Researcher: The target is an anti-sigma factor antagonist from Streptomyces.

Target sequence: MPDRALVVTADHSPSGAVVLRLKGVLDHLTAARFRRTVEEIPLRAESPLVLDMSRLSFCDSVGLTELLLAHRRARTASTSVLLVGVSRELGHLLELTGVDRVLTAGEGPVGGPGDGSRPARE

Starting nanobody, numbered sequentially like the target: EVQLVESGGGLVQPGGSLTLSCAASGFTFGSYVMAWYRQAPGKKRELVAYILSTGSANYMKSVKGRFTISRDNAKNSVYLQMNSLRAEDTAVYYCAANQPGSFRPYWGQGTLVTVSS

Predicted complex (target, then binder):
């Protein structure tokens, strides 16, 4: 596997939504590149950050941590992260770790502090 | 309860066209990213196209230029116009709804498209 096999491209919508397209591998070797790209995105309230995972071939636990960090940054900006194109394997990993439930509180503020289902309390 | 109901599948000859429809209920449709996935026999389910709440569309390389995704927020519906169909497009097509902040989409039950001479 190539050591630096992550390409992240950004497409900015006129509505303020941003689509990040990930190609390759999101792991401990590529996490910093992903994090820097996310940190450079000007997030706007109510305009989600869309992560297109359809060309992502691998994601490990470090990669999951980066998805959670991106989510927390988005919530701080009064918006959210949304994934499309999640592989069956990544979807199972999200379910096993409970990460999918942390990120499902996107319809209004109902998933805030005090919900005992957040993975950080496990 | 979120429900997604696909329709419009069927048998079509190579080079033909079909339009798939997905009617949605039970959620605020206009804020969701809507997508079509497909699963061919013996293969993993794969993303085909998705459309942002704003109407901006994205396609997998294998269907770009042949398929068009669109949405009608007033009718809570998403569509997939499939042109120049090929045998490899044979699959069960699924509508999916992705809520902002969600890693897990809601799924429809699927509609079968068969491209056969």
């Amino acid at each position: 596997m190539p050591d630096r096999a992550l390409v992240v491209t950004a497409d900015h919508s006129p509505s303020g939504a941003v689509v990040l397209r990930l190609k390759g591998v999101l792991d401990h070797l590529t996490a910093a590149r992903f994090r820097r790209t996310v940190e450079e995105i000007p997030l706007r309230a109510e305009s989600p950050l869309v992560l297109d995972m359809s060309r992502l071939s691998f994601c490990d636990s470090v990669g999951l941590t980066e998805l959670l960090l991106a989510h927390r940054r988005a919530r701080t900006a009064s918006t959210s992260v949304l994934l499309v194109g999640v592989s069956r394997e990544l979807g199972h990993l999200l379910e096993l770790t409970g990460v999918d439930r942390v990120l499902t509180a996107g319809e209004g503020p109902v998933g805030g502090p005090g919900d005992g289902s957040r993975p950080a309390r496990e | 309860e979120v429900q997604l109901v696909e329709s419009g599948g069927g048998l079509v000859q190579p080079g033909g066209s079909l339009t798939l429809s997905c009617a949605a209920s039970g959620f605020t449709f206009g804020s969701y990213v809507m997508a079509w996935y497909r699963q061919a026999p013996g293969k993993k389910r794969e993303l085909v196209a998705y459309i942002l709440s704003t109407g901006s569309a994205n396609y997998m390389k294998s269907v770009k230029g042949r398929f068009t995704i669109s949405r009608d927020n007033a009718k809570n519906s998403v569509y997939l116009q499939m042109n120049s169909l090929r045998a490899e497009d044979t699959a069960v097509y699924y509508c999916a709804a992705n809520q902002p902040g969600s890693f897990r989409p809601y799924w429809g039950q699927g509609t079968l498209v068969t491209v056969s001479s």

Modeller: All structures and binding changes here are computed predictions, not laboratory measurements.

Researcher: The first round pairs p.Tyr32Phe with p.Pro100Tyr in the binder. What happens?

Modeller: Tyr32, in CDR1, has no stable partner, while Pro100, in CDR3, rests on target Leu82. Predicted binding is essentially unchanged, so the starting design remains the parent. Phe32 stays unengaged, and Tyr100 additionally reaches target Pro48, without evident benefit.

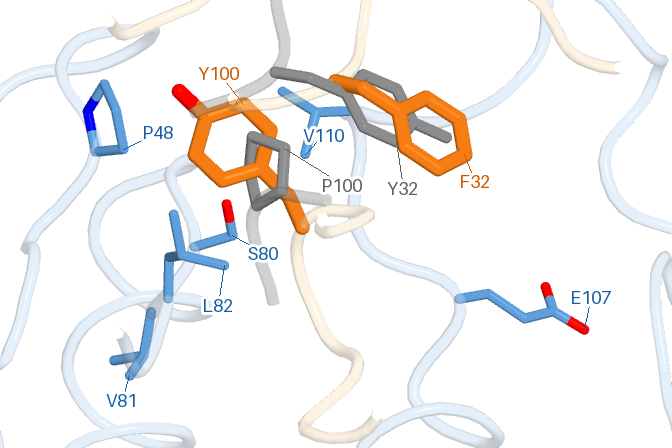
p.Pro100Tyr and p.Tyr32Phe with target Pro48 and Leu82; old side chains are gray, new ones orange and target residues blue. These views use one predicted model apiece and draw its polar contacts as dashes; the discussion ignores those that don't recur across predictions.

Researcher: What about p.Thr54Asp, where the CDR2 threonine lies against target Ser15?

Modeller: It is predicted to bind far better and becomes the parent. In a shifted pose, Asp54 hydrogen-bonds to target Ser13 and Ser15, including the latter's backbone. A carboxylate probably suits this cluster of donors.

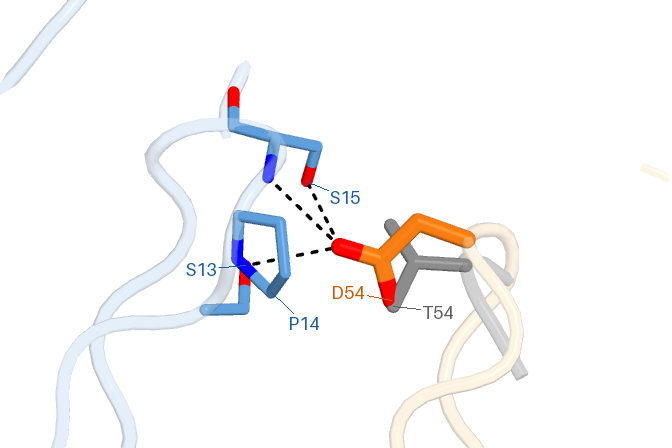
p.Thr54Asp with target Ser13, Pro14 and Ser15.

Researcher: And p.Asp54Ser with p.Ser102Leu?

Modeller: Asp54 holds those serines, while CDR3's Ser102 grazes target Val81 to Leu83 and Thr104. Predicted binding is greatly reduced. Leu102 meets target Thr104, but Ser54 loses the hydrogen bonds, a plausible cause that this pair cannot isolate.

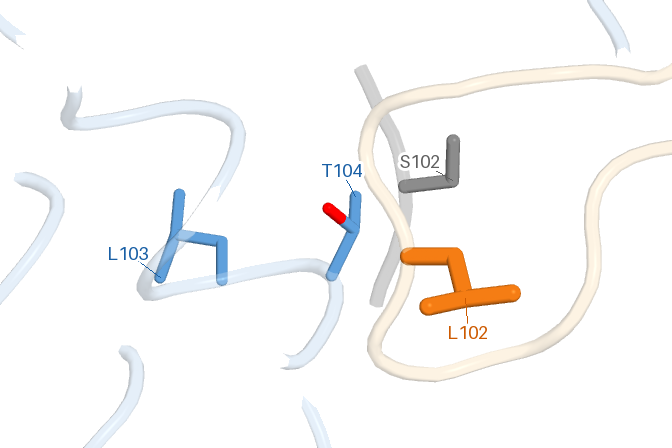
p.Ser102Leu with target Leu103 and Thr104.

Researcher: In CDR3, Gly101 makes backbone-to-backbone hydrogen bonds with target Val81 and Thr104. How does p.Gly101Arg fare?

Modeller: It is predicted to be harmless, and the parent stays. Arg101 only brushes target Arg75, Leu103 and Thr104, so those backbone bonds seem dispensable.

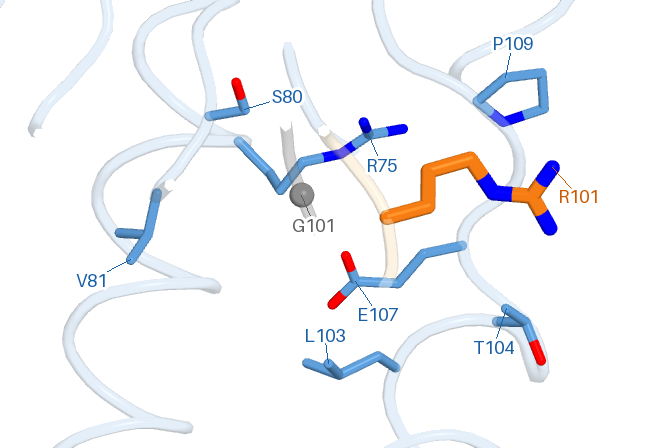
p.Gly101Arg with target Arg75, Val81 and Thr104.

Researcher: What does p.Val33Asp do, given that this CDR1 valine sits on target Leu82?

Modeller: The predicted effect is strongly negative. No reliable pose emerges, so new contacts are unknown. Burying a charge against leucine is probably costly.

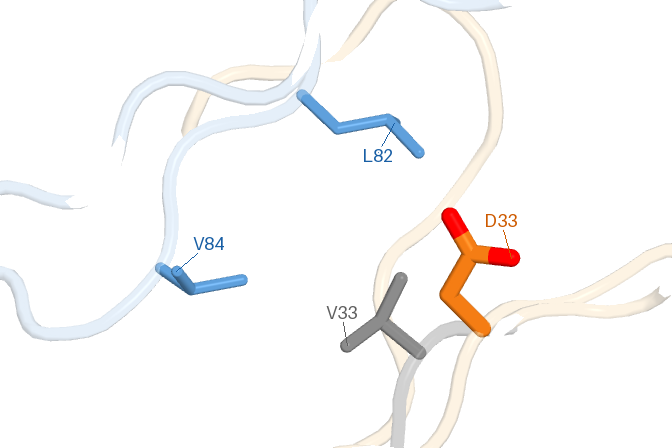
p.Val33Asp with target Leu82 and Val84.

Researcher: And p.Val33Ile with p.Tyr50Gly?

Modeller: Val33 touches target Leu82, while CDR2's Tyr50 lies against target Val84 and hydrogen-bonds to Asp52. The pair is predicted to bind far worse, with no trustworthy placement. Removing the ring may leave a cavity, though isoleucine could also crowd the interface.

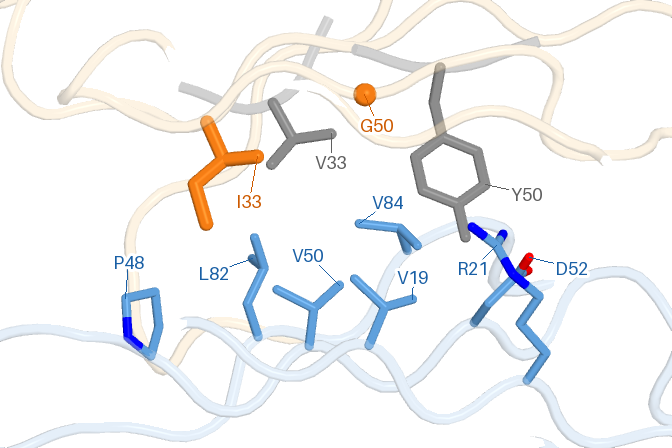
p.Tyr50Gly and p.Val33Ile with target Asp52, Leu82 and Val84.

Researcher: What if p.Gly101Arg comes with p.Phe103Ile?

Modeller: Gly101 has its backbone bonds, and CDR3's Phe103 contacts target Leu83, Leu94 and Asp100. Predicted binding is improved, and both mutations enter the parent. The pose shifts: Arg101 bonds to target Gly108's backbone, and Ile103 fits against target Gly91, Leu94 and Asp100. Since arginine alone makes little difference, the smaller, branched isoleucine probably helps, alone or in combination.

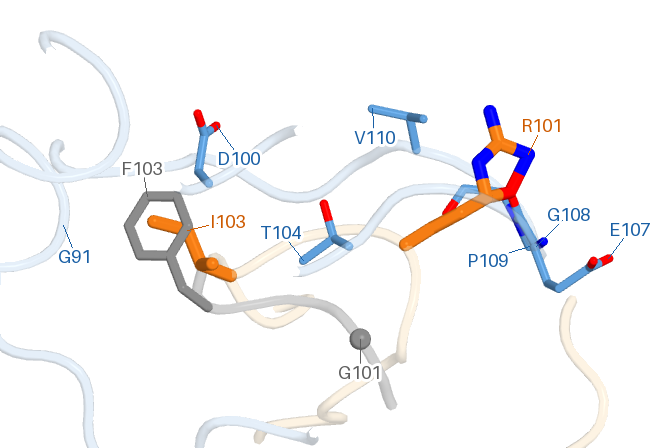
p.Phe103Ile and p.Gly101Arg with target Gly91, Asp100 and Gly108.

Researcher: How about p.Pro100Ser with p.Arg101Thr?

Modeller: Pro100 now skims target Thr104 and Glu107, and Arg101 holds target Gly108. This round is predicted to be very harmful. Both new residues contact target Glu107, serine with a hydrogen bond. Losing proline's rigidity or arginine's reach and charge may outweigh that.

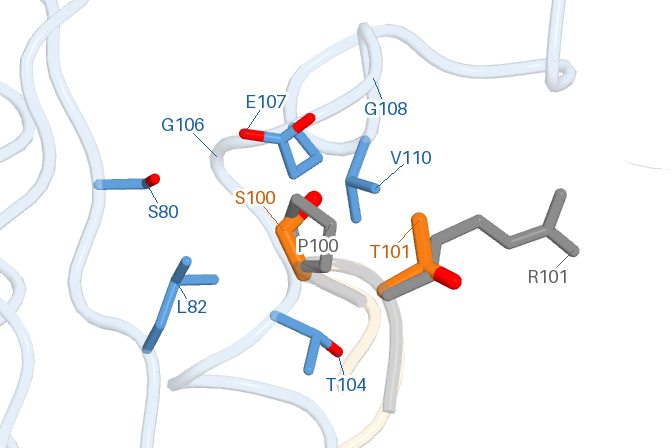
p.Arg101Thr and p.Pro100Ser with target Glu107 and Gly108.

Researcher: And p.Ile103Asn with p.Arg104Gln?

Modeller: Ile103 sits against target Gly91, Leu94 and Asp100, while its neighbour Arg104 forms a salt bridge with target Glu95. Predicted binding is sharply reduced. Gln104 hydrogen-bonds to target Asp100, but Asn103 makes only glancing contact. Lost hydrophobic packing against the helix is a likely cause, although the salt bridge goes too.

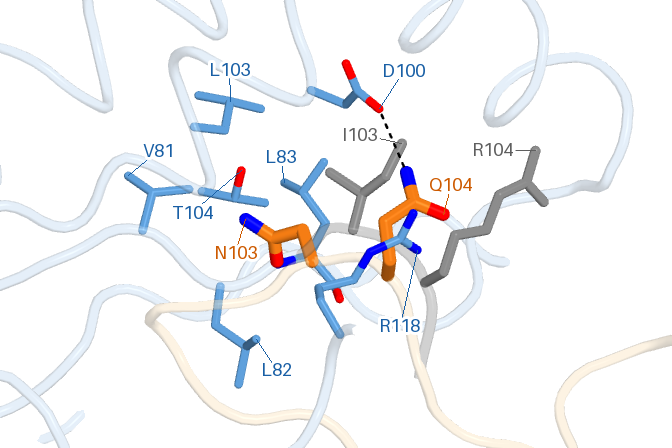
p.Ile103Asn and p.Arg104Gln with target Leu83, Asp100 and Thr104.

Researcher: Binder Tyr32 lacks a lasting contact, and Arg101 bonds to target Gly108. What follows from p.Tyr32Leu with p.Arg101Lys?

Modeller: The predicted effect is neutral, so neither is kept. Leu32 stays unengaged, and Lys101 merely grazes target Thr104 and Glu107. The Gly108 bond appears optional, at least with the positive charge retained.

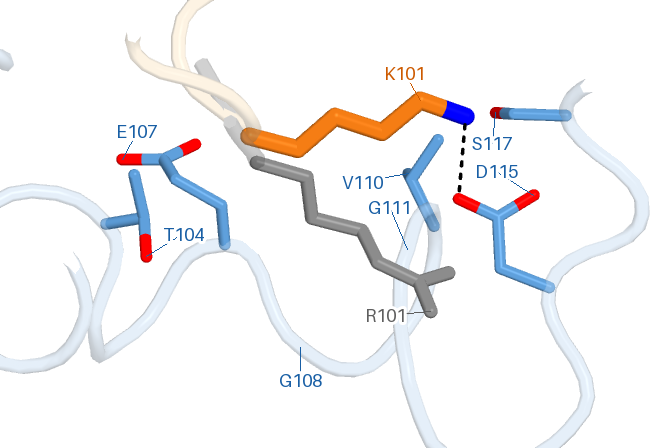
p.Arg101Lys with target Thr104, Glu107 and Gly108.

Researcher: What about p.Tyr50Trp? The tyrosine covers target Val19 and Val84 and bonds to Asp52.

Modeller: It is predicted to bind worse. Trp50 keeps those contacts and adds target Val50, but the pose moves and binder Leu52 leaves target Val19. The larger ring may be too bulky for this flat strand surface.

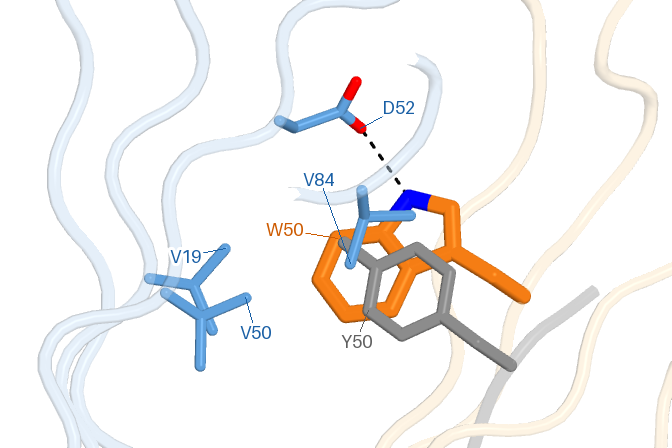
p.Tyr50Trp with target Val19, Val50, Asp52 and Val84.

Researcher: And p.Gln99Ser with p.Arg101Gly?

Modeller: CDR3's Gln99 hardly reaches target Leu82, while Arg101 bonds to target Gly108. The predicted effect is negative. Ser99 remains marginal, Gly101 loses the bond, and binder Ile103 slips off target Gly91. Glycine may loosen the loop, but the mutations are not separated here.

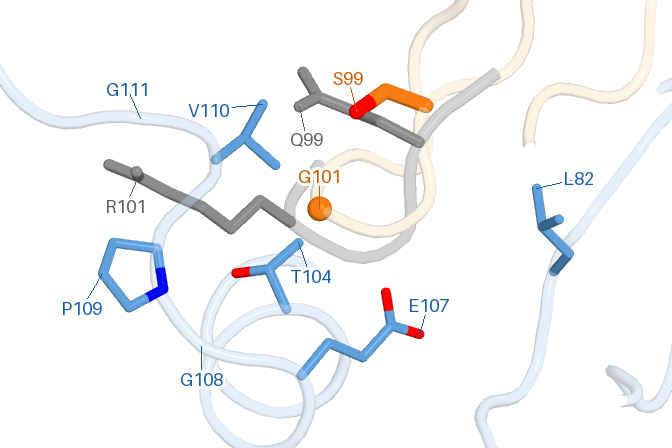
p.Arg101Gly and p.Gln99Ser with target Leu82, Glu107 and Gly108.

Researcher: How does p.Asn58His with p.Arg104Tyr compare?

Modeller: CDR2's Asn58 hydrogen-bonds to target Arg21, and Arg104 pairs with target Glu95. Predicted binding is about unchanged, and the parent stands. His58 meets target Asp11 and Val19, while Tyr104 hydrogen-bonds to target Glu95, Arg121 and Gly91's backbone. These gains may simply offset the losses.

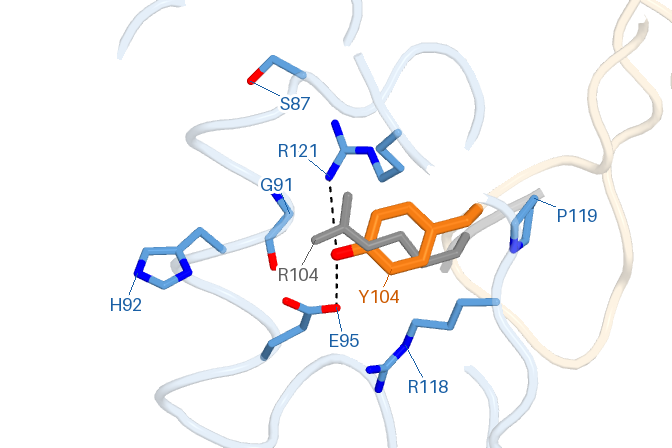
p.Arg104Tyr with target Gly91, Glu95 and Arg121.

Researcher: Pro105 in CDR3 has no persistent target contact. What does p.Pro105Val do?

Modeller: It is predicted to be very harmful. Val105 also finds no partner, yet the pose shifts, separating binder Ile103 from target Gly91 and breaking binder Arg104's salt bridge. Proline probably shapes the loop that presents them.

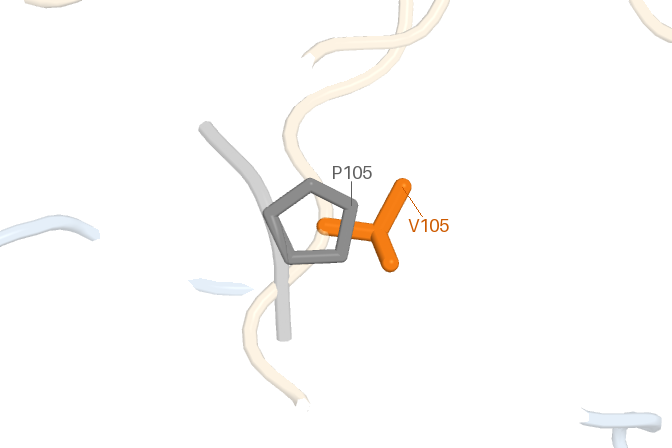
p.Pro105Val, with no target residue near enough to draw.

Researcher: And p.Gln99Ser with p.Pro100Thr?

Modeller: Gln99 grazes target Leu82, and Pro100 grazes target Thr104 and Glu107. This variant is predicted to bind better and becomes the parent. Ser99 stays peripheral, whereas Thr100 nestles against target Ser80 and Leu82 and hydrogen-bonds to Glu107. Threonine's methyl and hydroxyl plausibly suit this mixed surface, though Ser99 may contribute.

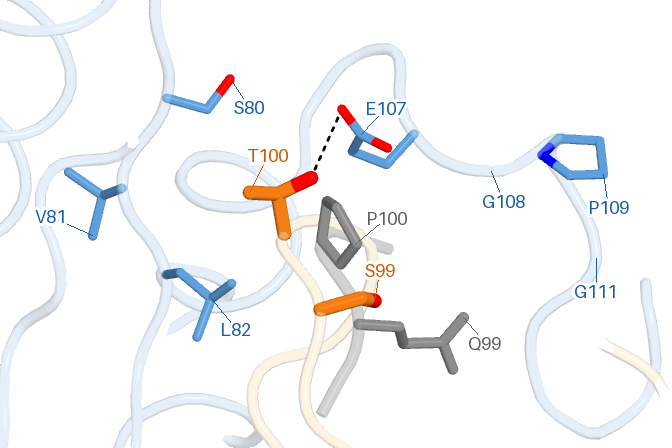
p.Pro100Thr and p.Gln99Ser with target Ser80, Leu82 and Glu107.

Researcher: What about p.Thr100Ser with p.Arg104Asp?

Modeller: Thr100 has those contacts, and Arg104 engages target Gly91, His92 and Glu95. The pair is predicted to be harmless but is not carried forward. Ser100 bonds to target Ser80, Asp104 touches target Arg121, and binder Ile103 repacks. The Glu95 salt bridge seems replaceable.

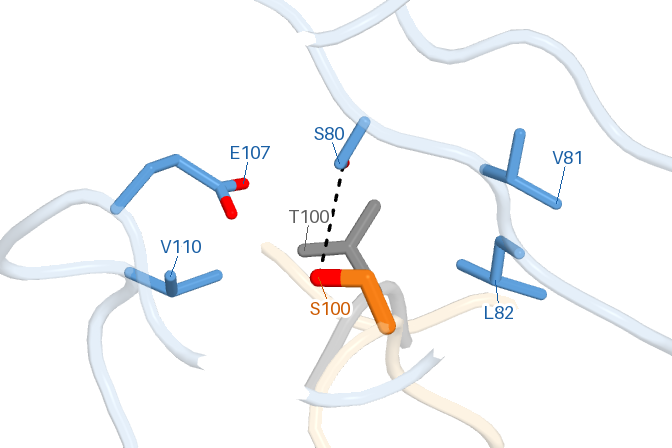
p.Thr100Ser with target Ser80, Leu82 and Glu107.

Researcher: In CDR2, how do p.Asp54Asn and p.Ser56Gly fare together?

Modeller: Asp54 bonds to target Ser13 and Ser15, while Ser56 brushes target Ser13 and Pro14. Predicted binding is reduced. Asn54 keeps the side-chain bonds but loses the backbone one, and Gly56 has no stable contact. The neutral amide may be a poorer acceptor, or glycine may loosen the loop.

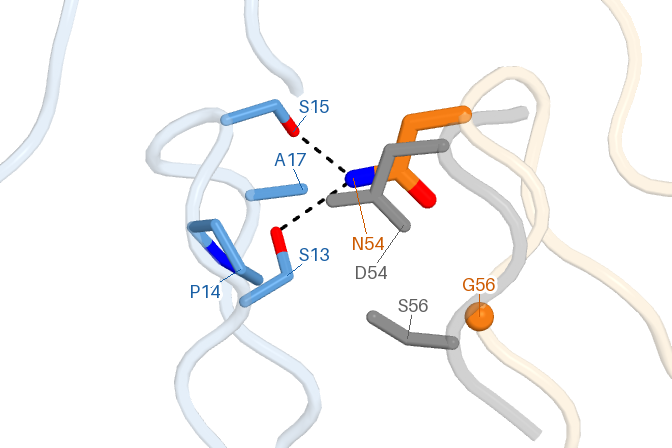
p.Asp54Asn and p.Ser56Gly with target Ser13, Pro14 and Ser15.

Researcher: And p.Thr100Val with p.Arg101Lys?

Modeller: Both parent residues touch target Glu107, with Thr100 hydrogen-bonding to it. Predicted binding is effectively unchanged, so the parent stays. Val100 keeps threonine's packing without the bond, and Lys101 lies against target Glu107 and Val110. That hydrogen bond therefore looks inessential.

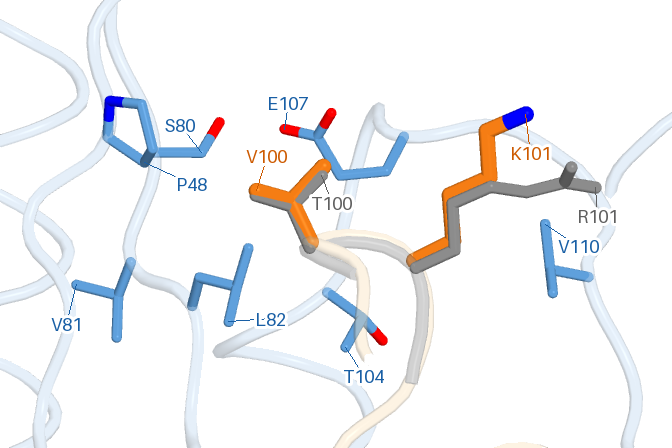
p.Thr100Val and p.Arg101Lys with target Ser80, Leu82, Glu107 and Val110.

Researcher: Which design ranks highest overall?

Modeller: The one carrying p.Thr54Asp, p.Gln99Ser, p.Pro100Thr, p.Gly101Arg and p.Phe103Ile. It is predicted to bind far better than the start, with a confidently modelled interface.

Its sequence: EVQLVESGGGLVQPGGSLTLSCAASGFTFGSYVMAWYRQAPGKKRELVAYILSDGSANYMKSVKGRFTISRDNAKNSVYLQMNSLRAEDTAVYYCAANSTRSIRPYWGQGTLVTVSS

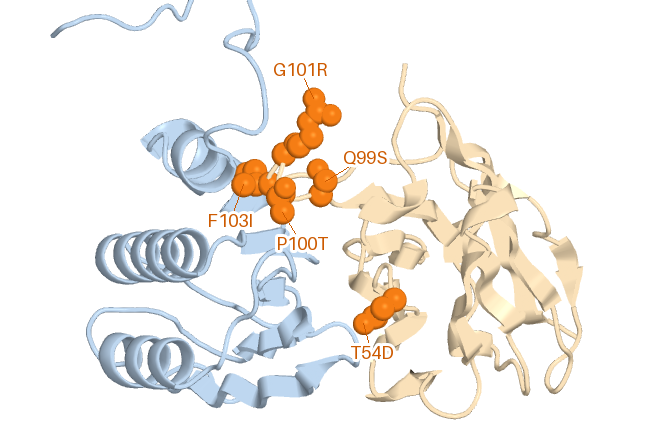
The whole final complex, with the target pale blue, the binder pale orange and side chains that differ from the start as orange spheres.

Researcher: So what does this target want from a binder?

Modeller: The predictions favor aspartate at binder position 54, accepting hydrogen bonds from target Ser13 and Ser15. Over the target's strands, they favor a small hydrophobic residue at binder position 33 and tyrosine at 50. In CDR3, they favor isoleucine at 103 against target Leu94, proline at 105, probably for loop shape, and arginine or lysine at 101. With serine at 99, a small residue such as threonine, valine or serine suits 100. Binder positions 32, 58 and 104 look more tolerant, though each is varied only in pairs.

They disfavor aspartate at 33, tryptophan at 50 and valine at 105. Paired mutations also caution against stripping the ring from 50, neutralizing 54 or making 103 polar, even when new contacts appear elsewhere.